Client: How does this 73-residue minibinder sit on its target, a putative pre-16S rRNA nuclease from Candidatus Berkelbacteria?

Target: MKMYLGIDFGTKKIGLAVGKKIPYDLVTIANNDKVFEKIATLCKQEKIERIVIGMPIFESGDQGTLSLEIEKFAEKLKAKTALPIYFEAENLTTQTALDLLKEEGATPDEIENKVDQTAARLILEQYIANEEETLQEAL

Starting binder: SKAEQRFLERKVRFNEKDLRDYQSIRAGLRAGLIPVGDIRRQKILKQAKRLIRKTKIELRRLKRRLAAVRAAN

The two are predicted to dock like this:
């Protein structure tokens, strides 16, 4: 069964999640010069057919700089994987991931290690919910 | 309004389908019909439990609103 990959982009760390109907957090990896090869390998292993990257919404500030970094990342990732890439507008996803981990009783160390991949799972959940609602309306 | 009624009816149908899908996946994992490793199986089952609970809560809210809108129409 083919899956979707959810990505929470960060300048230092990248959170990853997989799924199509029930997403789950997978791993957090370093954002270094090997990140594209690591993600491409993971995409083959997980039989990924679509990549979804969170795009933060900001009221002001360096919104354009972060958005440009995400777009550059997505360009390189598309070239490496040959997979379609979609952006999902996100709002407070990191805070929501933090709250969920606290509710589950995660320790501070577990939170630091899992918040990015939990955020990626939430991004993917939002994307899937919107996609399914659109398909049902078309039928 | 009738437009609000149709919107709520669609939302109920979407959530009912999602609930059936989540429950079906959970049953398949429990029956060993989906080939995944133990760690991934546990992660999916955890998320299925959360999504089933969330969807049931949302369905109760939507059905109450729908009943109120139907009564007003």
């Amino acid at each position: 069964m083919k899956m979707y990959l959810g990505i929470d982009f960060g300048t230092k760390k990248i959170g990853l999640a997989v799924g199509k109907k029930i997403p789950y957090d997978l791993v957090t990896i370093a954002n270094n010069d090997k990140v594209f090869e690591k993600i491409a390998t993971l995409c083959k292993q997980e039989k990924i057919e679509r990549i979804v990257i969170g795009m933060p919404i900001f009221e002001s500030g360096d919104q354009g700089t972060l958005s440009l970094e995400i777009e550059k990342f997505a360009e390189k990732l598309k070239a490496k994987t040959a997979l379609p890439i979609y952006f999902e507008a996100e709002n407070l996803t990191t805070q929501t991931a933090l709250d969920l981990l606290k509710e589950e009783g995660a320790t501070p160390d577990e939170i630091e290690n899992k918040v990015d991949q939990t955020a990626a799972r939430l991004i993917l959940e939002q994307y899937i919910a919107n996609e399914e609602e659109t398909l049902q309306e078309a039928l | 309004s009738k437009a609000e009624q149709r919107f709520l009816e669609r939302k109920v149908r979407f959530n009912e389908k999602d609930l059936r899908d989540y429950q079906s996946i959970r049953a398949g994992l429990r029956a060993g019909l989906i080939p995944v490793g133990d760690i991934r199986r546990q992660k999916i089952l955890k998320q299925a439990k959360r999504l089933i609970r969330k969807t049931k809560i949302e369905l109760r809210r939507l059905k109450r609103r729908l009943a109120a809108v139907r009564a007003a129409n």

Consultant: Two binder helices meet the target's Lys21 to Asp25 stretch and nearby helices. The first covers target Lys21, Ile22, Glu133 and Gln136; the second lies against Ile22 and Tyr24 and reaches Glu104, Arg121 and Glu125. All structures and outcomes here are computed, not measured.

Client: The first round makes K11R and Q47M. Binder Lys11 grazes target Glu133, while Gln47 rests on Tyr24 and hydrogen-bonds to Arg121. How does recognition change?

Consultant: Predicted recognition worsens sharply, with no reliable pose. Methionine cannot replace that hydrogen bond, though either swap could be responsible.

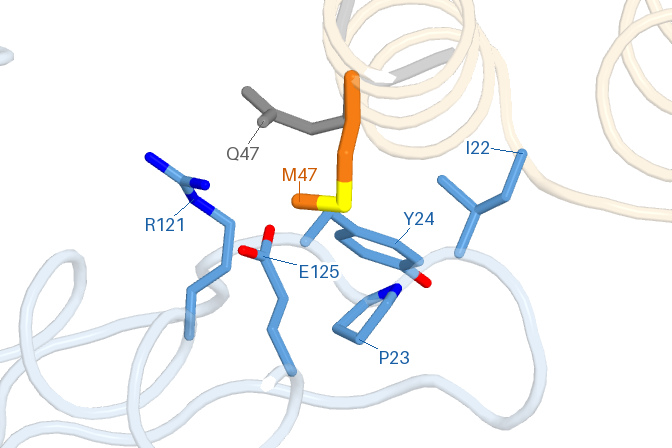
Q47M overlaid on the earlier pose near target Tyr24 and Arg121, with the old side chain gray, the new orange and the target blue. Here and below, any dashes link polar atoms that lie close in one sampled model; the text counts only contacts that most of the models share.

Client: How do K11L and A48L fare? Binder Lys11 and Ala48 only brush target Glu133 and Ile22, respectively.

Consultant: Far worse in prediction, with no settled placement. Leucine removes a positive charge near the glutamate and may crowd position 48.

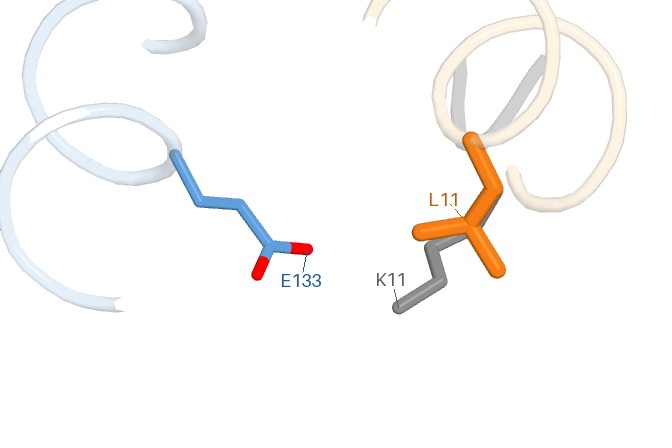
K11L overlaid on the earlier pose beside target Glu133.

Client: Should I order R10H with K46R? Binder Arg10 has no steady contact; Lys46 forms a salt bridge with target Glu104.

Consultant: Predicted binding drops, and the pose is uncertain. Arginine keeps the charge, so its shape or the histidine swap may be responsible.

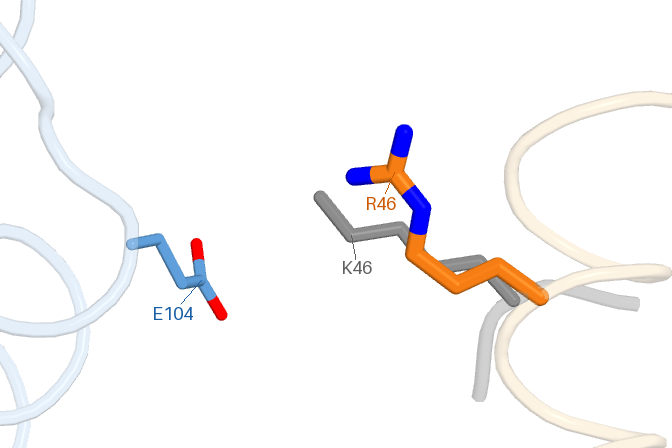
K46R beside target Glu104.

Client: Would R40L with A48P destabilise the complex? Binder Arg40 lies against target Tyr24 and pairs with Glu46; Ala48 skims Ile22.

Consultant: Yes, severely, according to the prediction, and no clear pose emerges. Proline probably disrupts the second helix, obscuring leucine's effect.

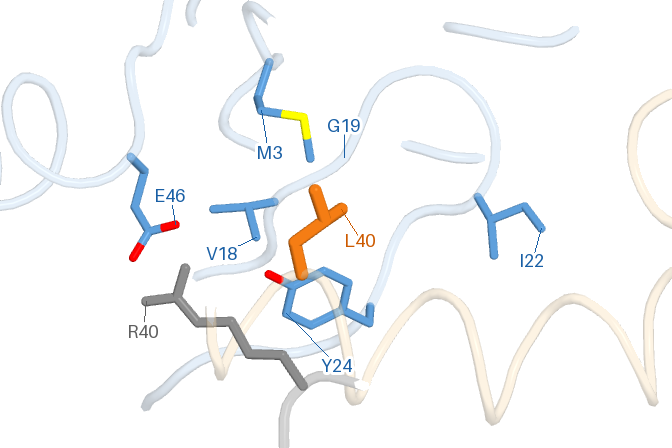
R40L overlaid on the earlier pose near target Tyr24 and Glu46.

Client: Do I44L and R50K improve binding? Binder Ile44 nestles against target Ile22 and Tyr24; Arg50 pairs with Glu125 near the like-charged Arg121.

Consultant: No, predicted binding declines steeply, without a trustworthy pose. Both swaps preserve chemical character, suggesting that shape or reach matters at one or both sites.

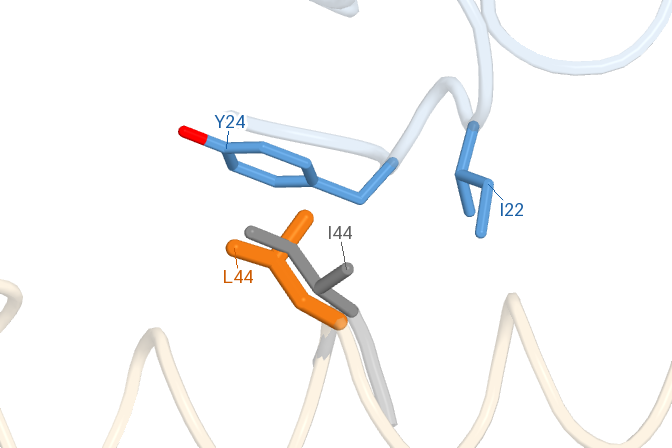
I44L overlaid on the earlier pose beside target Ile22 and Tyr24.

Client: Next are Y22L and K43Y. Binder Tyr22 covers target Lys21 and Ile22; Lys43 lies along Tyr24 and hydrogen-bonds to the Asp25 backbone. What happens to recognition?

Consultant: It is predicted to worsen greatly, with no dependable placement. Losing either the flat ring or lysine's backbone bond could explain that.

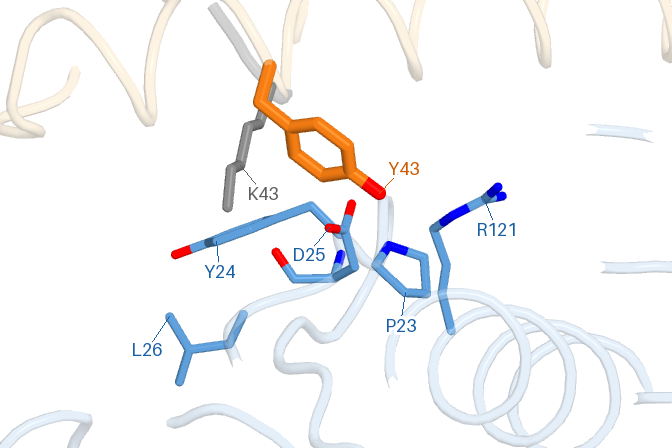
K43Y overlaid on the earlier pose near target Tyr24 and Asp25.

Client: How does R40V with K54R fare? Binder Arg40 contacts target Tyr24 and Glu46, while Lys54 has no steady partner.

Consultant: Better in prediction, making it the current lead. Binder Val40 keeps the Tyr24 contact without the salt bridge, and Arg54 gains a bridge to target Glu125. Arginine's reach may help, but the swaps share the credit.

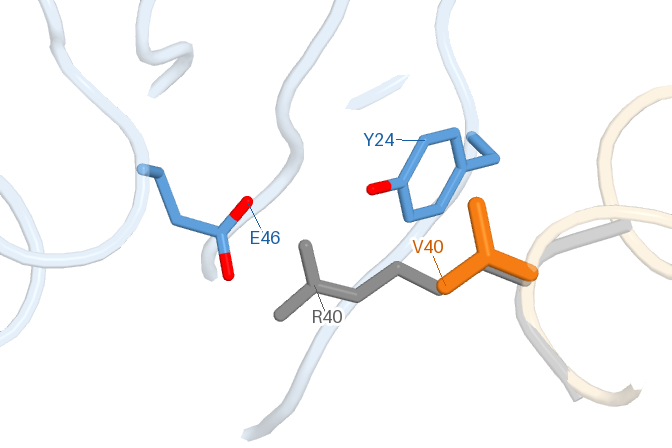
R40V near target Tyr24 and Glu46.

Client: Is K11F with Y22L worth ordering? In the current lead, binder Lys11 pairs with target Glu133, and Tyr22 covers Lys21 and Ile22.

Consultant: Predicted binding falls far, with no convincing pose. Phenylalanine cannot form that salt bridge, and leucine again removes the ring; either may hurt.

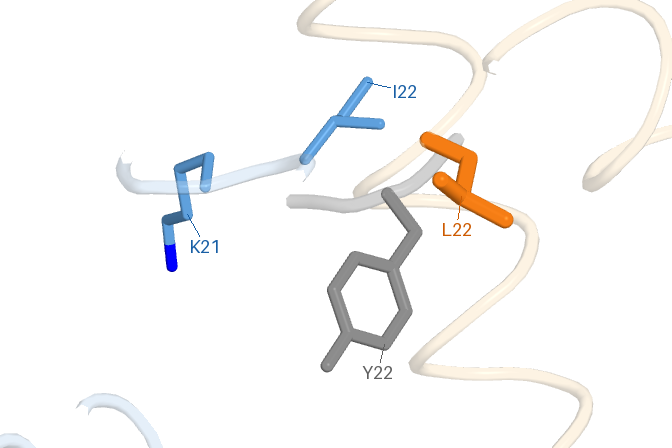
Y22L beside target Lys21 and Ile22.

Client: Would I25V and R50H destabilise things? Binder Ile25 touches target Lys21 and Ile22, and Arg50 pairs with Glu125.

Consultant: Yes, the complex is likely much less stable, and its pose is unresolved. Valine offers less packing surface, while the shorter, mostly neutral histidine probably cannot sustain the bridge.

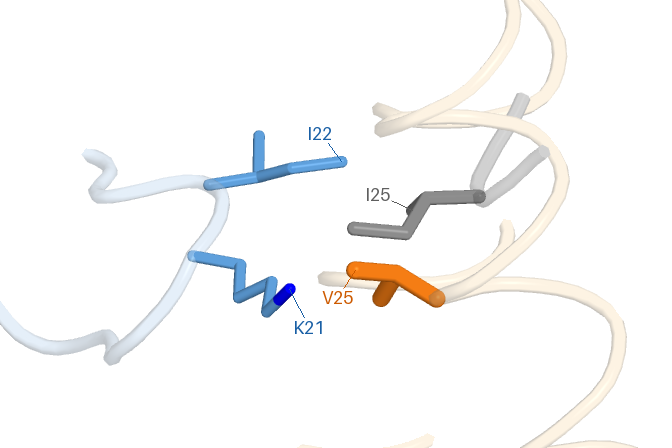
I25V beside target Lys21 and Ile22.

Client: Does D18E improve on the current lead? Binder Asp18 pairs with target Lys21, near the like-charged Glu132.

Consultant: Yes, predicted binding improves, and the swap is kept. Binder Glu18 has the same partners, and Asp21 now also sits near target Glu132. Extra length may ease the salt bridge, but the contacts show no clear gain.

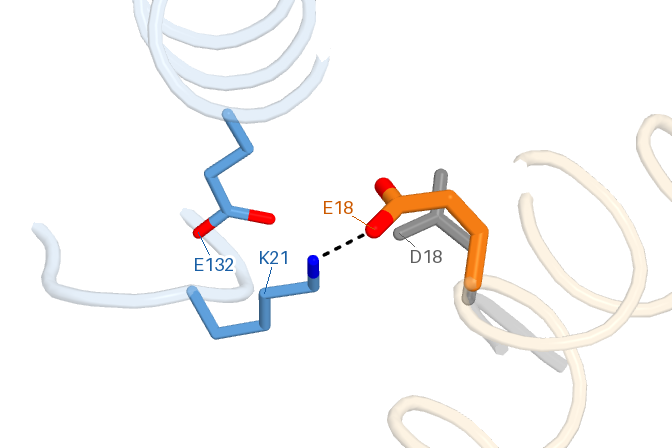
D18E near target Lys21 and Glu132.

Client: How do Y22Q and Q47D affect recognition? Binder Tyr22 rests on target Lys21 and Ile22; Gln47 hydrogen-bonds to Arg121.

Consultant: Modelled recognition is much poorer, with no firm pose. Glutamine gives up aromatic packing, and aspartate, although opposite in charge to Arg121, may be too short.

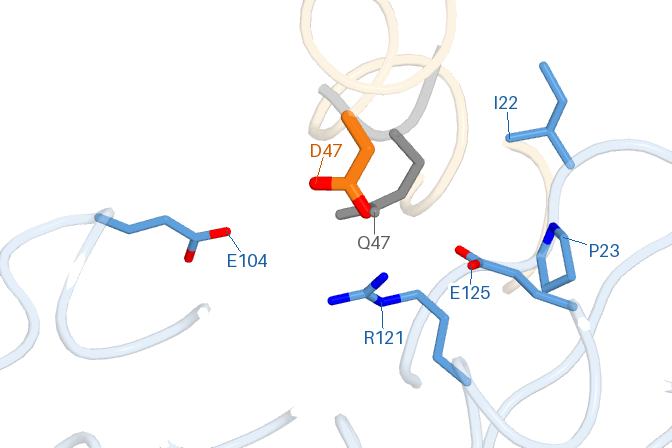
Q47D overlaid on the earlier pose near target Glu104, Arg121 and Glu125.

Client: How do V40L and L51R compare with the current lead? Binder Val40 touches target Tyr24, and Leu51 touches Ile22.

Consultant: They fare far worse in prediction, leaving placement uncertain. Arginine puts charge against a hydrophobic residue, and leucine may fit position 40 poorly, though it never appears alone.

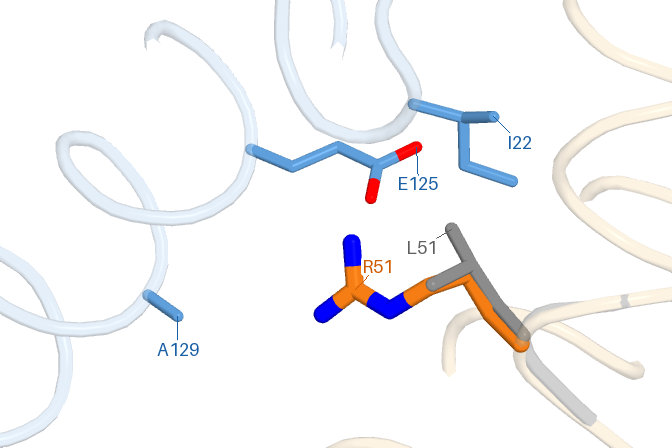
L51R overlaid on the earlier pose near target Ile22, Glu125 and Ala129.

Client: Would D38E be a better order? Binder Asp38, in the second helix, has no steady target contact.

Consultant: Predicted binding is about the same, so the current lead stays. Glu38 also finds no partner. Binder Asp21 is no longer close to target Glu132, without evident benefit.

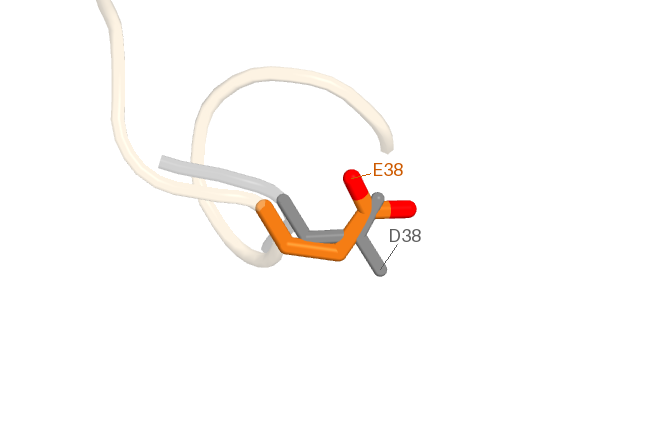
D38E, with no target residue close enough to draw.

Client: Would F14W with Y22D destabilise the complex? Binder Phe14 lies across target Glu132, Glu133 and Gln136; Tyr22 covers Lys21 and Ile22.

Consultant: Yes, large destabilisation is expected, with no credible pose. Tryptophan may be too bulky, and aspartate replaces a ring with charge beside target Ile22.

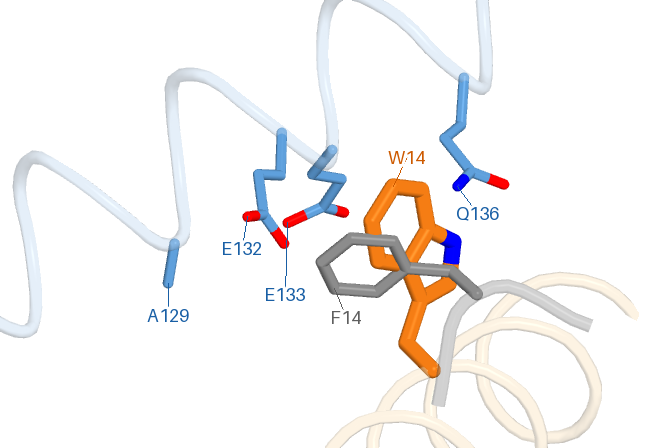
F14W near target Ala129, Glu132, Glu133 and Gln136.

Client: Do R50N and A68R improve binding? Binder Arg50 now touches target Leu100 while pairing with Glu125; Ala68 has no steady contact.

Consultant: No, computed binding declines heavily, and the pose is unreliable. Asparagine lacks arginine's reach and charge. Lysine and histidine here also accompany large losses, implicating position 50, though each comes with another swap.

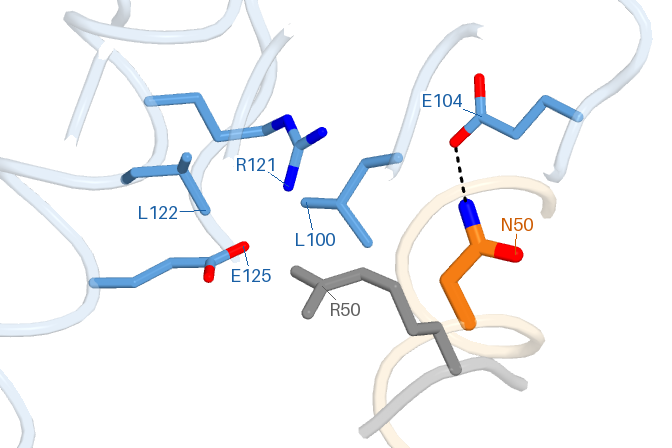
R50N near target Leu100, Arg121 and Glu125.

Client: What about recognition with Y22F and P35D? Binder Tyr22 sits on target Lys21 and Ile22; Pro35, in the loop, has no steady partner.

Consultant: Predicted recognition improves, and this becomes the current lead. Binder Phe22 keeps both contacts, while Asp35 makes no steady ones. The ring apparently suffices without its hydroxyl, but the gain could come from either swap.

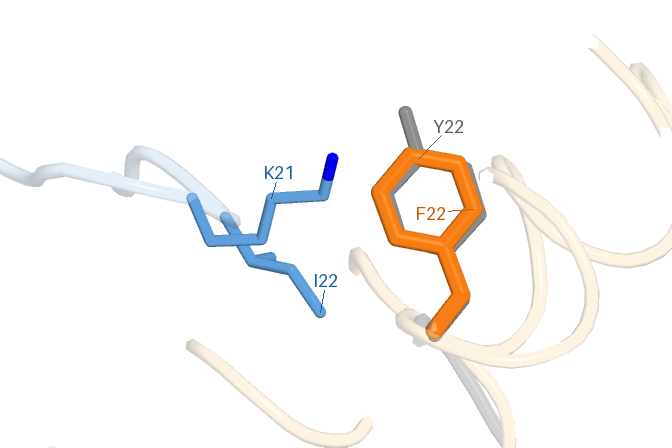
Y22F beside target Lys21 and Ile22.

Client: How do R26Q and G28A fare? Neither position, both in the binder's first helix, steadily contacts the target.

Consultant: Worse in prediction. Neither new residue gains a contact, and binder Arg50 loses its contact with target Leu100. The effect may be indirect; its cause is unclear.

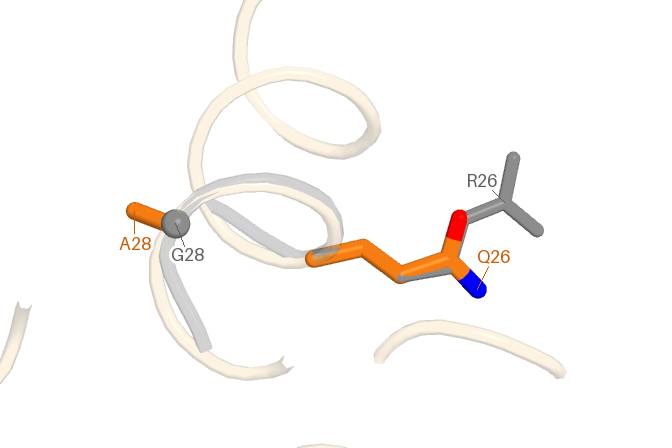
R26Q and G28A, with no target residue close enough to draw.

Client: Which design comes out best?

Consultant: The one carrying D18E, Y22F, P35D, R40V and K54R. It is predicted to bind far better than the start, with a confidently modelled interface.

Final binder: SKAEQRFLERKVRFNEKELRDFQSIRAGLRAGLIDVGDIVRQKILKQAKRLIRRTKIELRRLKRRLAAVRAAN

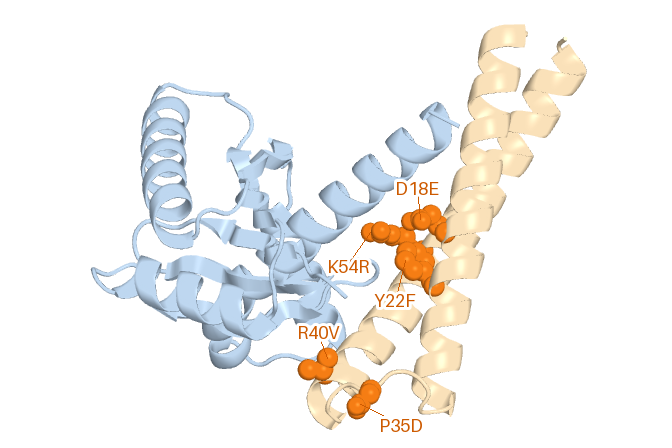
The final complex, with the target pale blue, the binder pale orange and side chains differing from the start as orange spheres.

Client: What does this target want from a binder?

Consultant: The predictions favor hydrophobic cover over target Ile22 and Tyr24, supplied by binder Phe22, Ile25, Val40, Ile44 and Leu51, plus Phe14 against the target helix bearing Ala129 and Glu133.

Around that, they favor matched charges: binder Glu18 and Asp21 for target Lys21, Lys11 for Glu133, Lys46 for Glu104, and Arg50 and Arg54 for Glu125. Binder Lys43 and Gln47 add hydrogen bonds to the target's Asp25 backbone and Arg121, respectively.

They disfavor losing the ring at binder position 22, replacing Arg50 or Gln47, putting charge at 51 or placing proline within the second helix. Even conservative swaps at the interface warrant care. These cautions all come from paired swaps, so the blame on any single residue remains an inference.